# Designing a nanobody against soluble cytochrome O

Target, soluble cytochrome O from Rhodobacterales: MASNHSKSLILQSFESDRMDLEAFIPVFYRMLFATHPDLRALFPKDTARLEEKMLAALTHIAEAVEDTGRLNAILNKLGETHRKMQVSDAHFDGFIKSFTGALAHTLGPEWNDEMQQAWSDFLVYVAMKMNFLSSQRHKETQP

Starting nanobody (numbered sequentially, not by an antibody scheme): DVQLQASGGGSVQAGGSLRLSCVASQNISRFKYIGWYRQVPGSQRERVALIYRRVAIYAGSVEGRFTISRDNAKNSIYLQMNNLKPEDSAVYYCRAGSSSVYWGQGTQVTVSS

Computed backbone of the complex, before any changes:
């Protein structure tokens, strides 16, 4: 996990009066699929169910940001659920851009470069702990 | 072609410290992934620490005791291991890569109780 300052910026985003997770999530998915249509195949067809699961996941993550052990347990469980999914670095870059773009839209004048970096680092942490990136899963060869 | 040379292993008493080093034959700033893995005979290789971009993660069993770092100027990857336990005994391998993955030859760490 990043520094205490970075954690506080993540919490500030979740706790902002401008943050409505139920409204944020459709904005994120609309941006993601508009800019990266090839990613749509990696996600369930049922949009309402997809958004419901994301809301639950983000709510649990928000509650655990300051408790590294609890956060890691949540992320490990999410990774187990998505074992068969592998995301390229390029697709993950698209995910980060869409997620932070939706945050910037939602948070408006509260958004700045420091929050952008904190969120980018946090999303990398989430993906790494979930073992979500294809290069993390590269089969190890013996020396 | 990239070669990774691991060193710094050895024998140490429980509670001790070791610093592993891994020197690359090329500029490591080009790699997206820098990591340390370990393996005991008969087991699968375990990820111990990994840097991706500017984020480091650790195996739960070493969190708070081990620190991965990189020094791009020296083309080196490090693993500082503190408060070592007998269960940390293994061969430690450095890993670096992007689309291609390169492994060091390994360095033995033995922690006696």
């Amino acid at each position: 996990m990043a520094s205490n300052h970075s954690k506080s910026l993540i919490l500030q985003s979740f706790e902002s009066d401008r943050m409505d997770l139920e409204a944020f999530i459709p904005v994120f998915y609309r941006m993601l699929f508009a800019t990266h249509p090839d990613l749509r195949a990696l996600f369930p067809k049922d949009t309402a169910r997809l958004e419901e699961k994301m809301l639950a996941a983000l709510t649990h993550i928000a509650e655990a940001v300051e408790d590294t052990g609890r956060l890691n347990a949540i992320l490990n469980k999410l990774g187990e659920t998505h074992r068969k999914m592998q995301v390229s670095d390029a697709h993950f870059d698209g995910f980060i851009k869409s997620f932070t773009g939706a945050l910037a839209h939602t948070l408006g004048p509260e958004w700045n470069d420091e929050m952008q970096q904190a969120w980018s680092d946090f999303l990398v942490y989430v993906a790494m702990k979930m073992n979500f990136l294809s290069s993390q899963r590269h089969k190890e060869t013996q020396p | 072609d990239v070669q990774l040379q691991a060193s710094g292993g050895g024998s140490v008493q429980a509670g001790g410290s070791l610093r592993l080093s891994c020197v690359a034959s090329q500029n490591i700033s080009r790699f997206k992934y820098i990591g340390w893995y370990r393996q005991v005979p008969g087991s699968q290789r375990e990820r111990v620490a990994l840097i991706y971009r500017r984020v480091a993660i650790y195996a739960g069993s070493v969190e708070g005791r081990f620190t991965i770092s990189r020094d791009n100027a020296k083309n080196s990857i490090y693993l500082q291991m503190n408060n070592l336990k007998p269960e940390d005994s293994a061969v430690y391998y450095c890993r670096a890569g992007s689309s291609s993955v390169y492994w060091g030859q390994g360095t033995q760490v033995t922690v006696s109780s």

All structures and outcomes here are model predictions, not laboratory measurements.

## Trial 1: position 98

The nanobody receives tyrosine in place of Ser98, a CDR3 residue that only grazes the target's Ser135. Predicted binding is greatly reduced. The variant cannot be placed reliably on the target, perhaps because the ring needs more room than this spot offers. The starting design remains the parent.

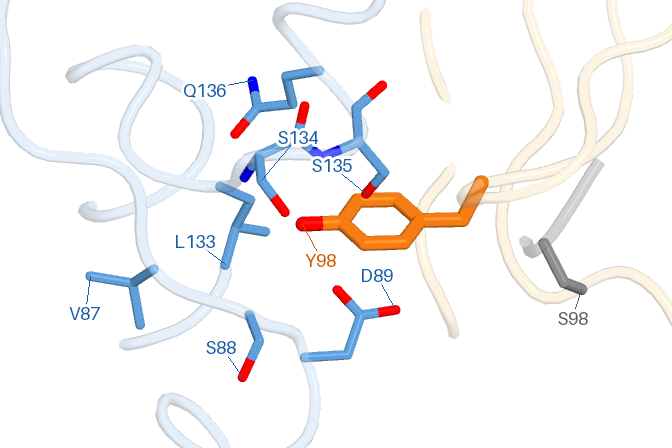
Tyrosine in place of Ser98, overlaid on the parent's pose near target Asp89 and Ser135, with the old side chain gray, the new one orange and target residues blue. In every panel, a dashed line is a polar contact in that particular model; the text follows the consensus of the predictions, so the two can differ.

## Trial 2: position 57

In CDR2, phenylalanine goes in place of Ile57, which rests against the target's helical residues Tyr125, Met128 and Lys129. The replacement is predicted to weaken binding and is dropped. No dependable pose emerges. Both side chains are hydrophobic, so the larger, flat ring may simply be the wrong shape.

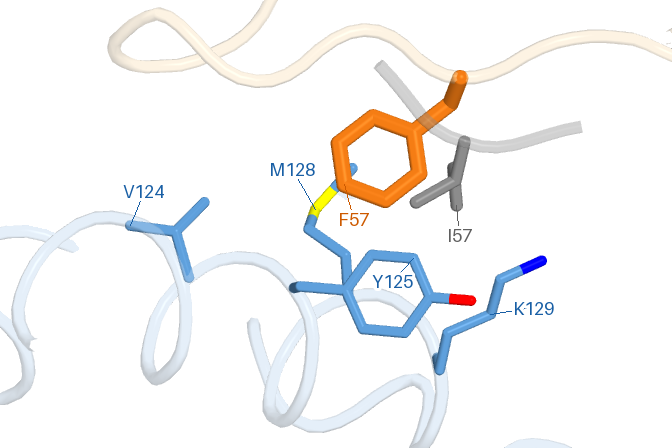
Phenylalanine in place of Ile57, with target Val124, Tyr125, Met128 and Lys129.

## Trial 3: positions 57 and 97

This trial combines serine in place of Ile57 with serine in place of Gly97. The isoleucine touches target Tyr125, Met128 and Lys129, while the CDR3 glycine has no lasting contact. Predicted binding is improved, and the variant becomes the parent.

Ser57 reaches only Met128, and Ser97 has no regular partner. Elsewhere, nanobody Leu50 meets target Gln136, Arg53 meets Val124, and Arg95 hydrogen-bonds to the His138 backbone. Tyr52 loses its contact with Asp89, and Arg54 its hydrogen bond to Gln117. This trial alone cannot credit either replacement.

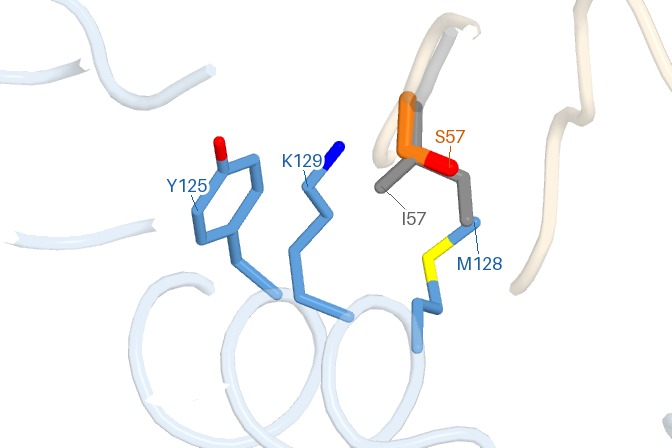
Serine in place of Ile57, with target Tyr125, Met128 and Lys129.

## Trial 4: position 99

Aspartate is tried in place of Ser99, a CDR3 residue that brushes the target's His138. This is predicted to strengthen binding, so Asp99 is carried forward. It forms no persistent contact, and nanobody Arg53 loses touch with target Val124. The contacts do not explain the gain.

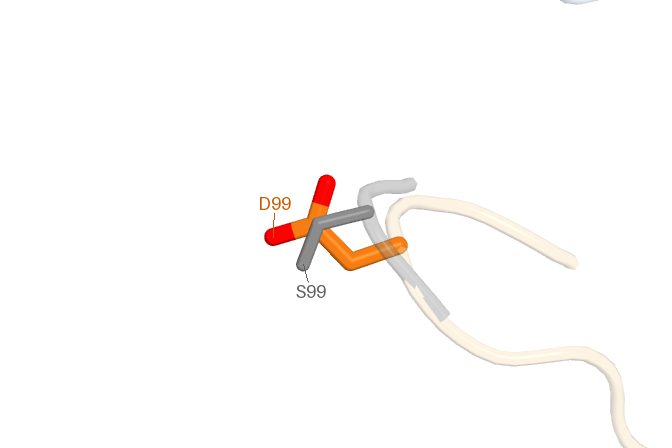
Aspartate in place of Ser99, with no target residue near enough to draw.

## Trial 5: position 56

Next comes threonine in place of Ala56, a CDR2 residue in faint contact with target Met1, Tyr125 and Met128. Predicted binding is sharply reduced, and the parent stands. The variant's position on the target is uncertain. A branched side chain might disturb the loop that presents its neighbours to the target helix.

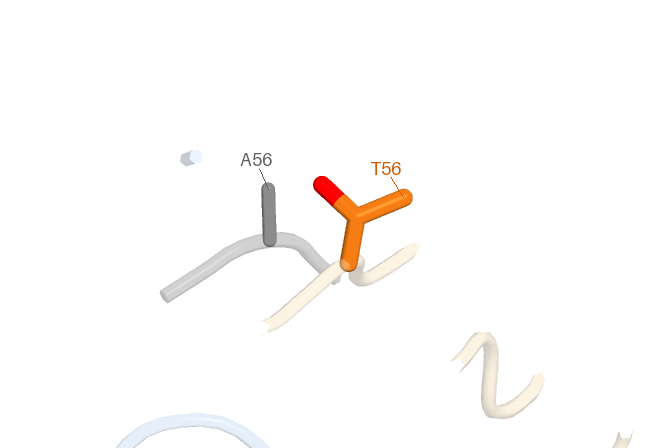
Threonine in place of Ala56, with no target residue within drawing range.

## Trial 6: positions 33 and 97

The nanobody takes phenylalanine in place of Tyr33 and aspartate in place of Ser97. Tyr33, in CDR1, lies against target Ser135 and Gln136, hydrogen-bonding to the serine and to the glutamine's backbone. Ser97 has no regular partner. Together the replacements are predicted to weaken binding greatly, and neither is kept.

Phe33 still touches both residues but lacks the hydroxyl for hydrogen bonding, and Asp97 finds no partner. Framework contacts with target Thr68, Glu140 and Gln142 also disappear. The missing hydroxyl is a plausible cause, although the new charge may contribute.

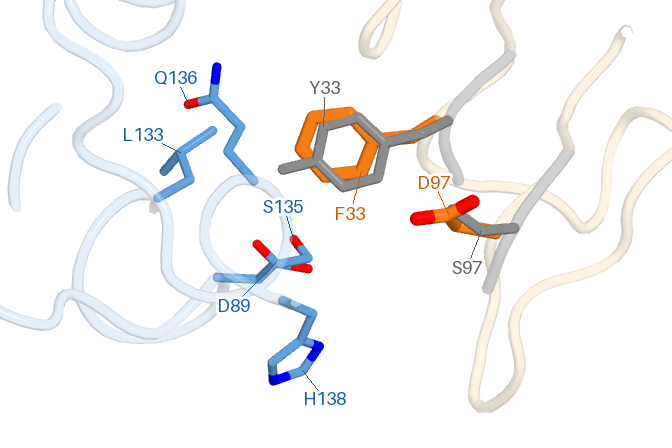
Phenylalanine in place of Tyr33 and aspartate in place of Ser97, with target Asp89, Leu133, Ser135, Gln136 and His138.

## Trial 7: position 56

Here phenylalanine stands in place of Ala56, which skims target Met1, Tyr125 and Met128. Predicted binding is much reduced, so alanine stays. The model settles on no trustworthy arrangement. With threonine also disfavored, this position seems to tolerate little added bulk.

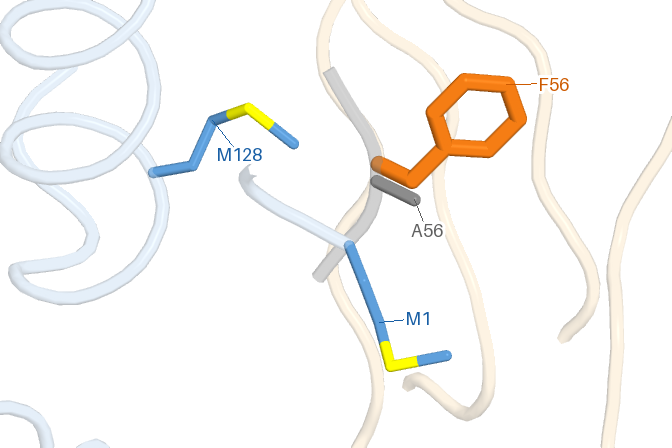
Phenylalanine in place of Ala56, with target Met1 and Met128.

## Trial 8: positions 50 and 56

CDR2 receives methionine in place of Leu50 and glycine in place of Ala56. Leu50 sits against target Met128 and Gln136, whereas Ala56 lightly touches Met1, Tyr125 and Met128. The pair is predicted to weaken binding substantially and is discarded. No reliable pose is found. Methionine may fit less snugly, or glycine may loosen the loop; the effects cannot be separated.

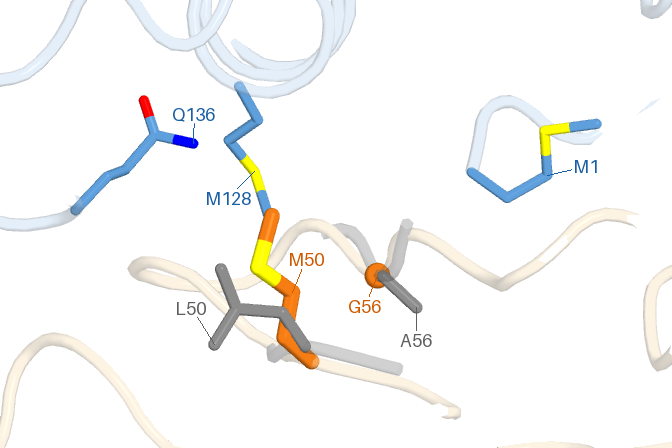
Methionine in place of Leu50 and glycine in place of Ala56, with target Met1, Met128 and Gln136.

## Trial 9: position 55

The replacement is histidine in place of Val55, which nestles among Asp121, Val124, Tyr125 and Met128 on successive turns of a target helix. Predicted binding is strongly reduced, and valine is retained. The complex is no longer modelled with confidence. A larger, polar ring probably suits this mostly nonpolar patch poorly.

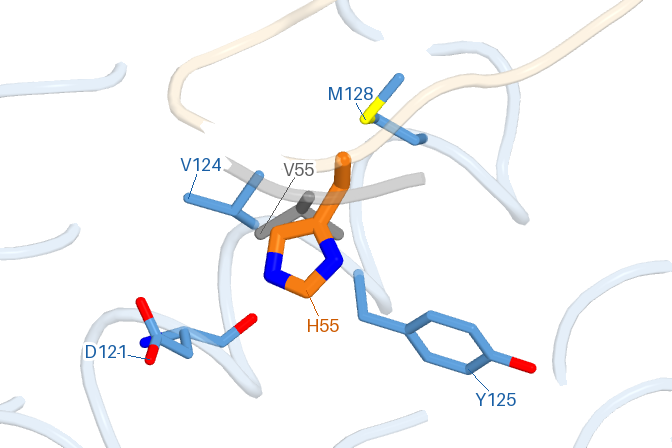
Histidine in place of Val55, with target Asp121, Val124, Tyr125 and Met128.

## Trial 10: position 55

Now serine goes in place of Val55, at the same patch of target Asp121, Val124, Tyr125 and Met128. It is predicted to weaken binding greatly and is set aside. Again the pose is uncertain. Since serine is small, crowding cannot explain both results; the loss of valine's compact hydrophobic surface could.

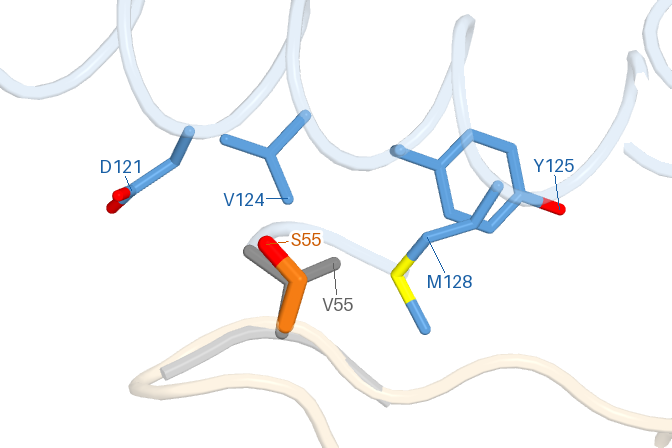
Serine in place of Val55, overlaid on the parent's pose with target Asp121, Val124, Tyr125 and Met128.

## Trial 11: position 57

This trial puts isoleucine in place of Ser57, which in the current parent touches target Tyr125 and Met128. Predicted binding is greatly improved, and the variant becomes the parent, keeping Ser97 and Asp99.

The restored Ile57 contacts Tyr125, Met128 and Lys129. Its branched hydrocarbon probably covers this surface better than either a small serine or a bulky phenylalanine. In hindsight, the gain in trial 3 likely came from Ser97, although that replacement is never tested alone.

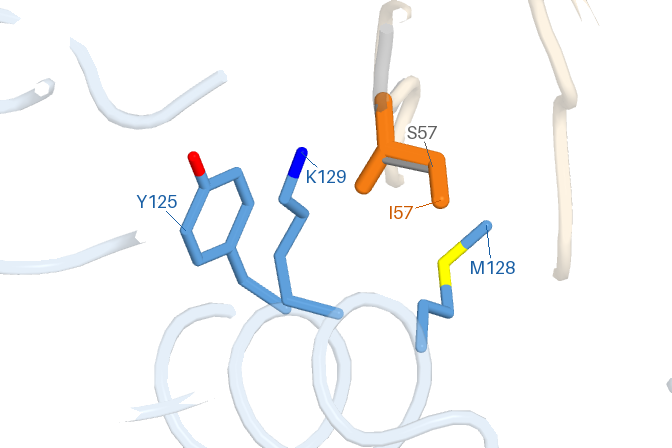
Isoleucine in place of Ser57, with target Tyr125, Met128 and Lys129.

## Trial 12: position 32

In CDR1, glutamine is tried in place of Lys32, which leans on the target's Asp89 and forms a salt bridge with it. Predicted binding is essentially unchanged, so the parent keeps lysine.

Gln32 hydrogen-bonds to Asp89, suggesting that a neutral donor can serve here. Nanobody Ser97, Ser98 and Val101 gain contacts with target Lys139, while contacts from Tyr37, Arg45 and Arg95 to target Glu140, Pro143 and His138, respectively, are lost. These shifts may roughly cancel.

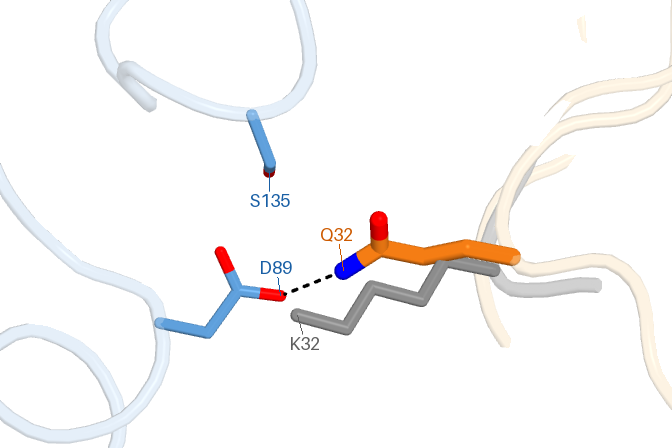
Glutamine in place of Lys32, with target Asp89 and Ser135.

## Trial 13: position 54

The nanobody takes asparagine in place of Arg54, a CDR2 residue that lies along target Gln117 and forms a salt bridge with Asp121. Predicted binding is heavily reduced, and arginine stays. Asn54 holds no lasting contact, and framework Trp103 loses target Thr141. Asparagine probably lacks both the reach and the charge needed to engage Asp121.

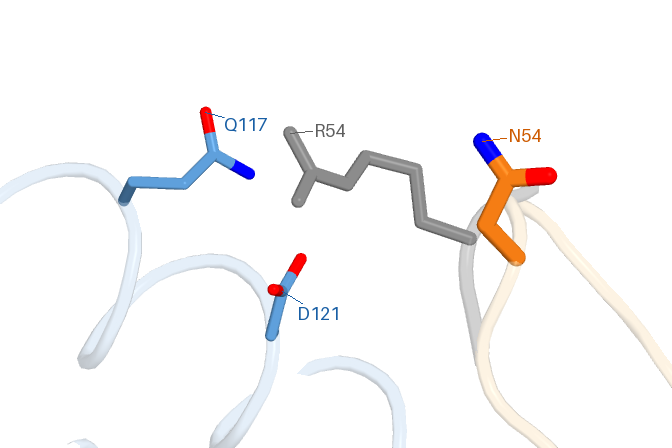
Asparagine in place of Arg54, with target Gln117 and Asp121.

## Trial 14: positions 53 and 54

This variant has asparagine in place of Arg53 and glycine in place of Arg54. The arginines form salt bridges with target Asp93 and Asp121, respectively, and Arg54 also touches Gln117. The combination is predicted to weaken binding severely and is dropped. It yields no dependable pose. Lost charge pairing is a likely reason, but replacing Arg54 alone is already costly, so the share due to Arg53 is unknown.

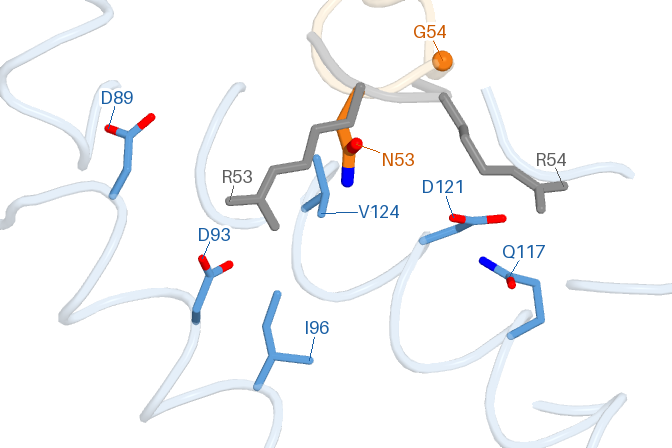
Asparagine in place of Arg53 and glycine in place of Arg54, overlaid on the parent's pose near target Asp93, Gln117 and Asp121.

## Trial 15: positions 54 and 95

Histidine in place of Arg54 accompanies tryptophan in place of Arg95. Arg54 engages target Gln117 and Asp121. Arg95, in CDR3, hydrogen-bonds to the backbone of His138 and Lys139 in the target's tail and rests against Glu140. Predicted binding is greatly reduced, and the parent stands.

Neither new ring keeps a stable contact. Framework Arg47 also loses its salt bridge to target Glu140, and Trp103 its hydrogen bond to Gln142. The tail appears less firmly held, though the change at position 54 could itself account for the drop.

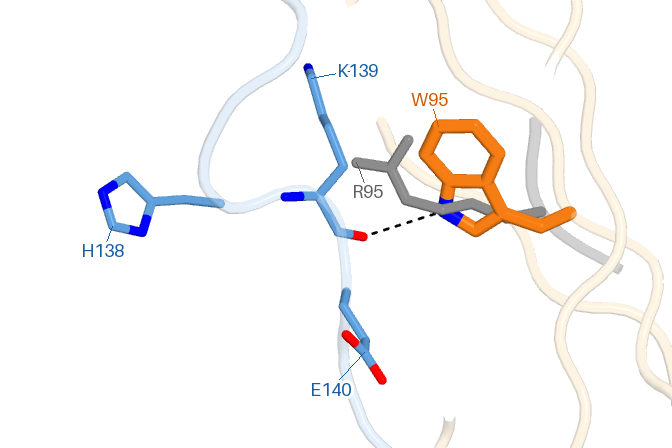
Tryptophan in place of Arg95, with target His138, Lys139 and Glu140.

## Trial 16: positions 54 and 101

Asparagine in place of Arg54 is now paired with aspartate in place of Val101. Arg54 contacts target Gln117 and Asp121, while Val101, in CDR3, grazes His138 and Lys139. Predicted binding is reduced, and neither replacement is adopted.

Asn54 again has no partner, and nanobody Arg95 and Trp103 lose contacts with target His138 and Thr141. Asp101 settles against Lys139. The loss is milder than with Asn54 alone, so Asp101 may partly compensate, perhaps through attraction to the lysine, although no salt bridge is modelled.

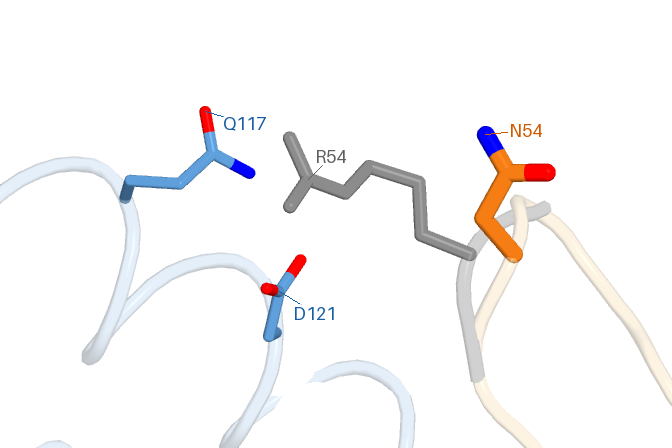
Asparagine in place of Arg54, with target Gln117 and Asp121.

## Trial 17: position 55

Arginine goes in place of Val55, which touches target Asp121, Val124, Tyr125 and Met128. The replacement is predicted to weaken binding greatly and is not kept. No reliable pose results, despite the acidic Asp121 nearby. As with histidine and serine, the likely problem is giving up a compact nonpolar side chain.

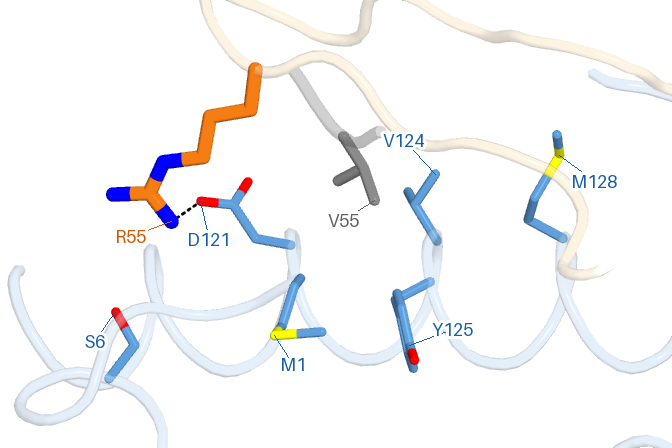
Arginine in place of Val55, with target Met1, Ser6, Asp121, Val124, Tyr125 and Met128.

## The resulting design

The best design is the parent from trial 11: DVQLQASGGGSVQAGGSLRLSCVASQNISRFKYIGWYRQVPGSQRERVALIYRRVAIYAGSVEGRFTISRDNAKNSIYLQMNNLKPEDSAVYYCRASSDSVYWGQGTQVTVSS

It differs from the start by serine in place of Gly97 and aspartate in place of Ser99. Its predicted binding is greatly improved, and its interface is modelled with confidence. Neither new residue contacts the target consistently, so they may act indirectly, perhaps by shaping CDR3.

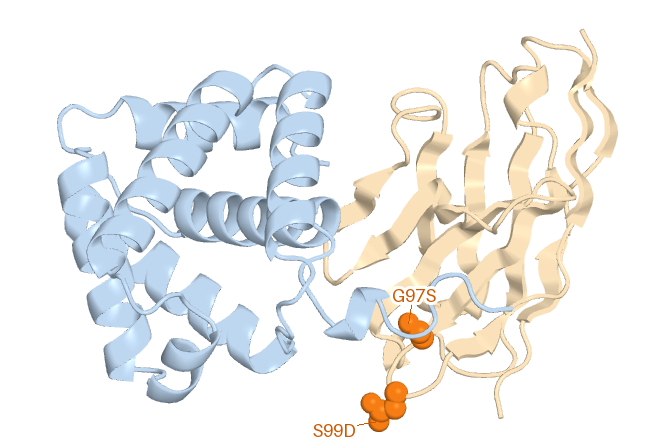
The final complex, with the target pale blue, the nanobody pale orange and the side chains that differ from the start as orange spheres.

## What this target wants

The predictions favor compact hydrophobic side chains, the nanobody's Val55 and Ile57, against the target helix bearing Val124, Tyr125 and Met128. Ala56 fits between them, its backbone hydrogen-bonding to target Met1, while Leu50 and Tyr52 extend the contact with Met128.

Nearby, they favor the long, positive Arg54 opposite target Asp121. Nanobody Arg53 pairs with Asp93, though it is not tested alone, and either lysine or glutamine at position 32 serves Asp89.

Toward the target's tail, the favored design retains Tyr33 for hydrogen bonds to Ser135 and Gln136, and Arg95 for the backbone of His138 and Lys139; both are varied only alongside other replacements. Framework Tyr37, Arg47 and Trp103 help hold the tail, and Ser97 and Asp99 are worth keeping in CDR3.

On these predictions, avoid polar or charged residues at nanobody position 55, added bulk at 56, serine or phenylalanine at 57, tyrosine at 98, and the loss of arginine at 54.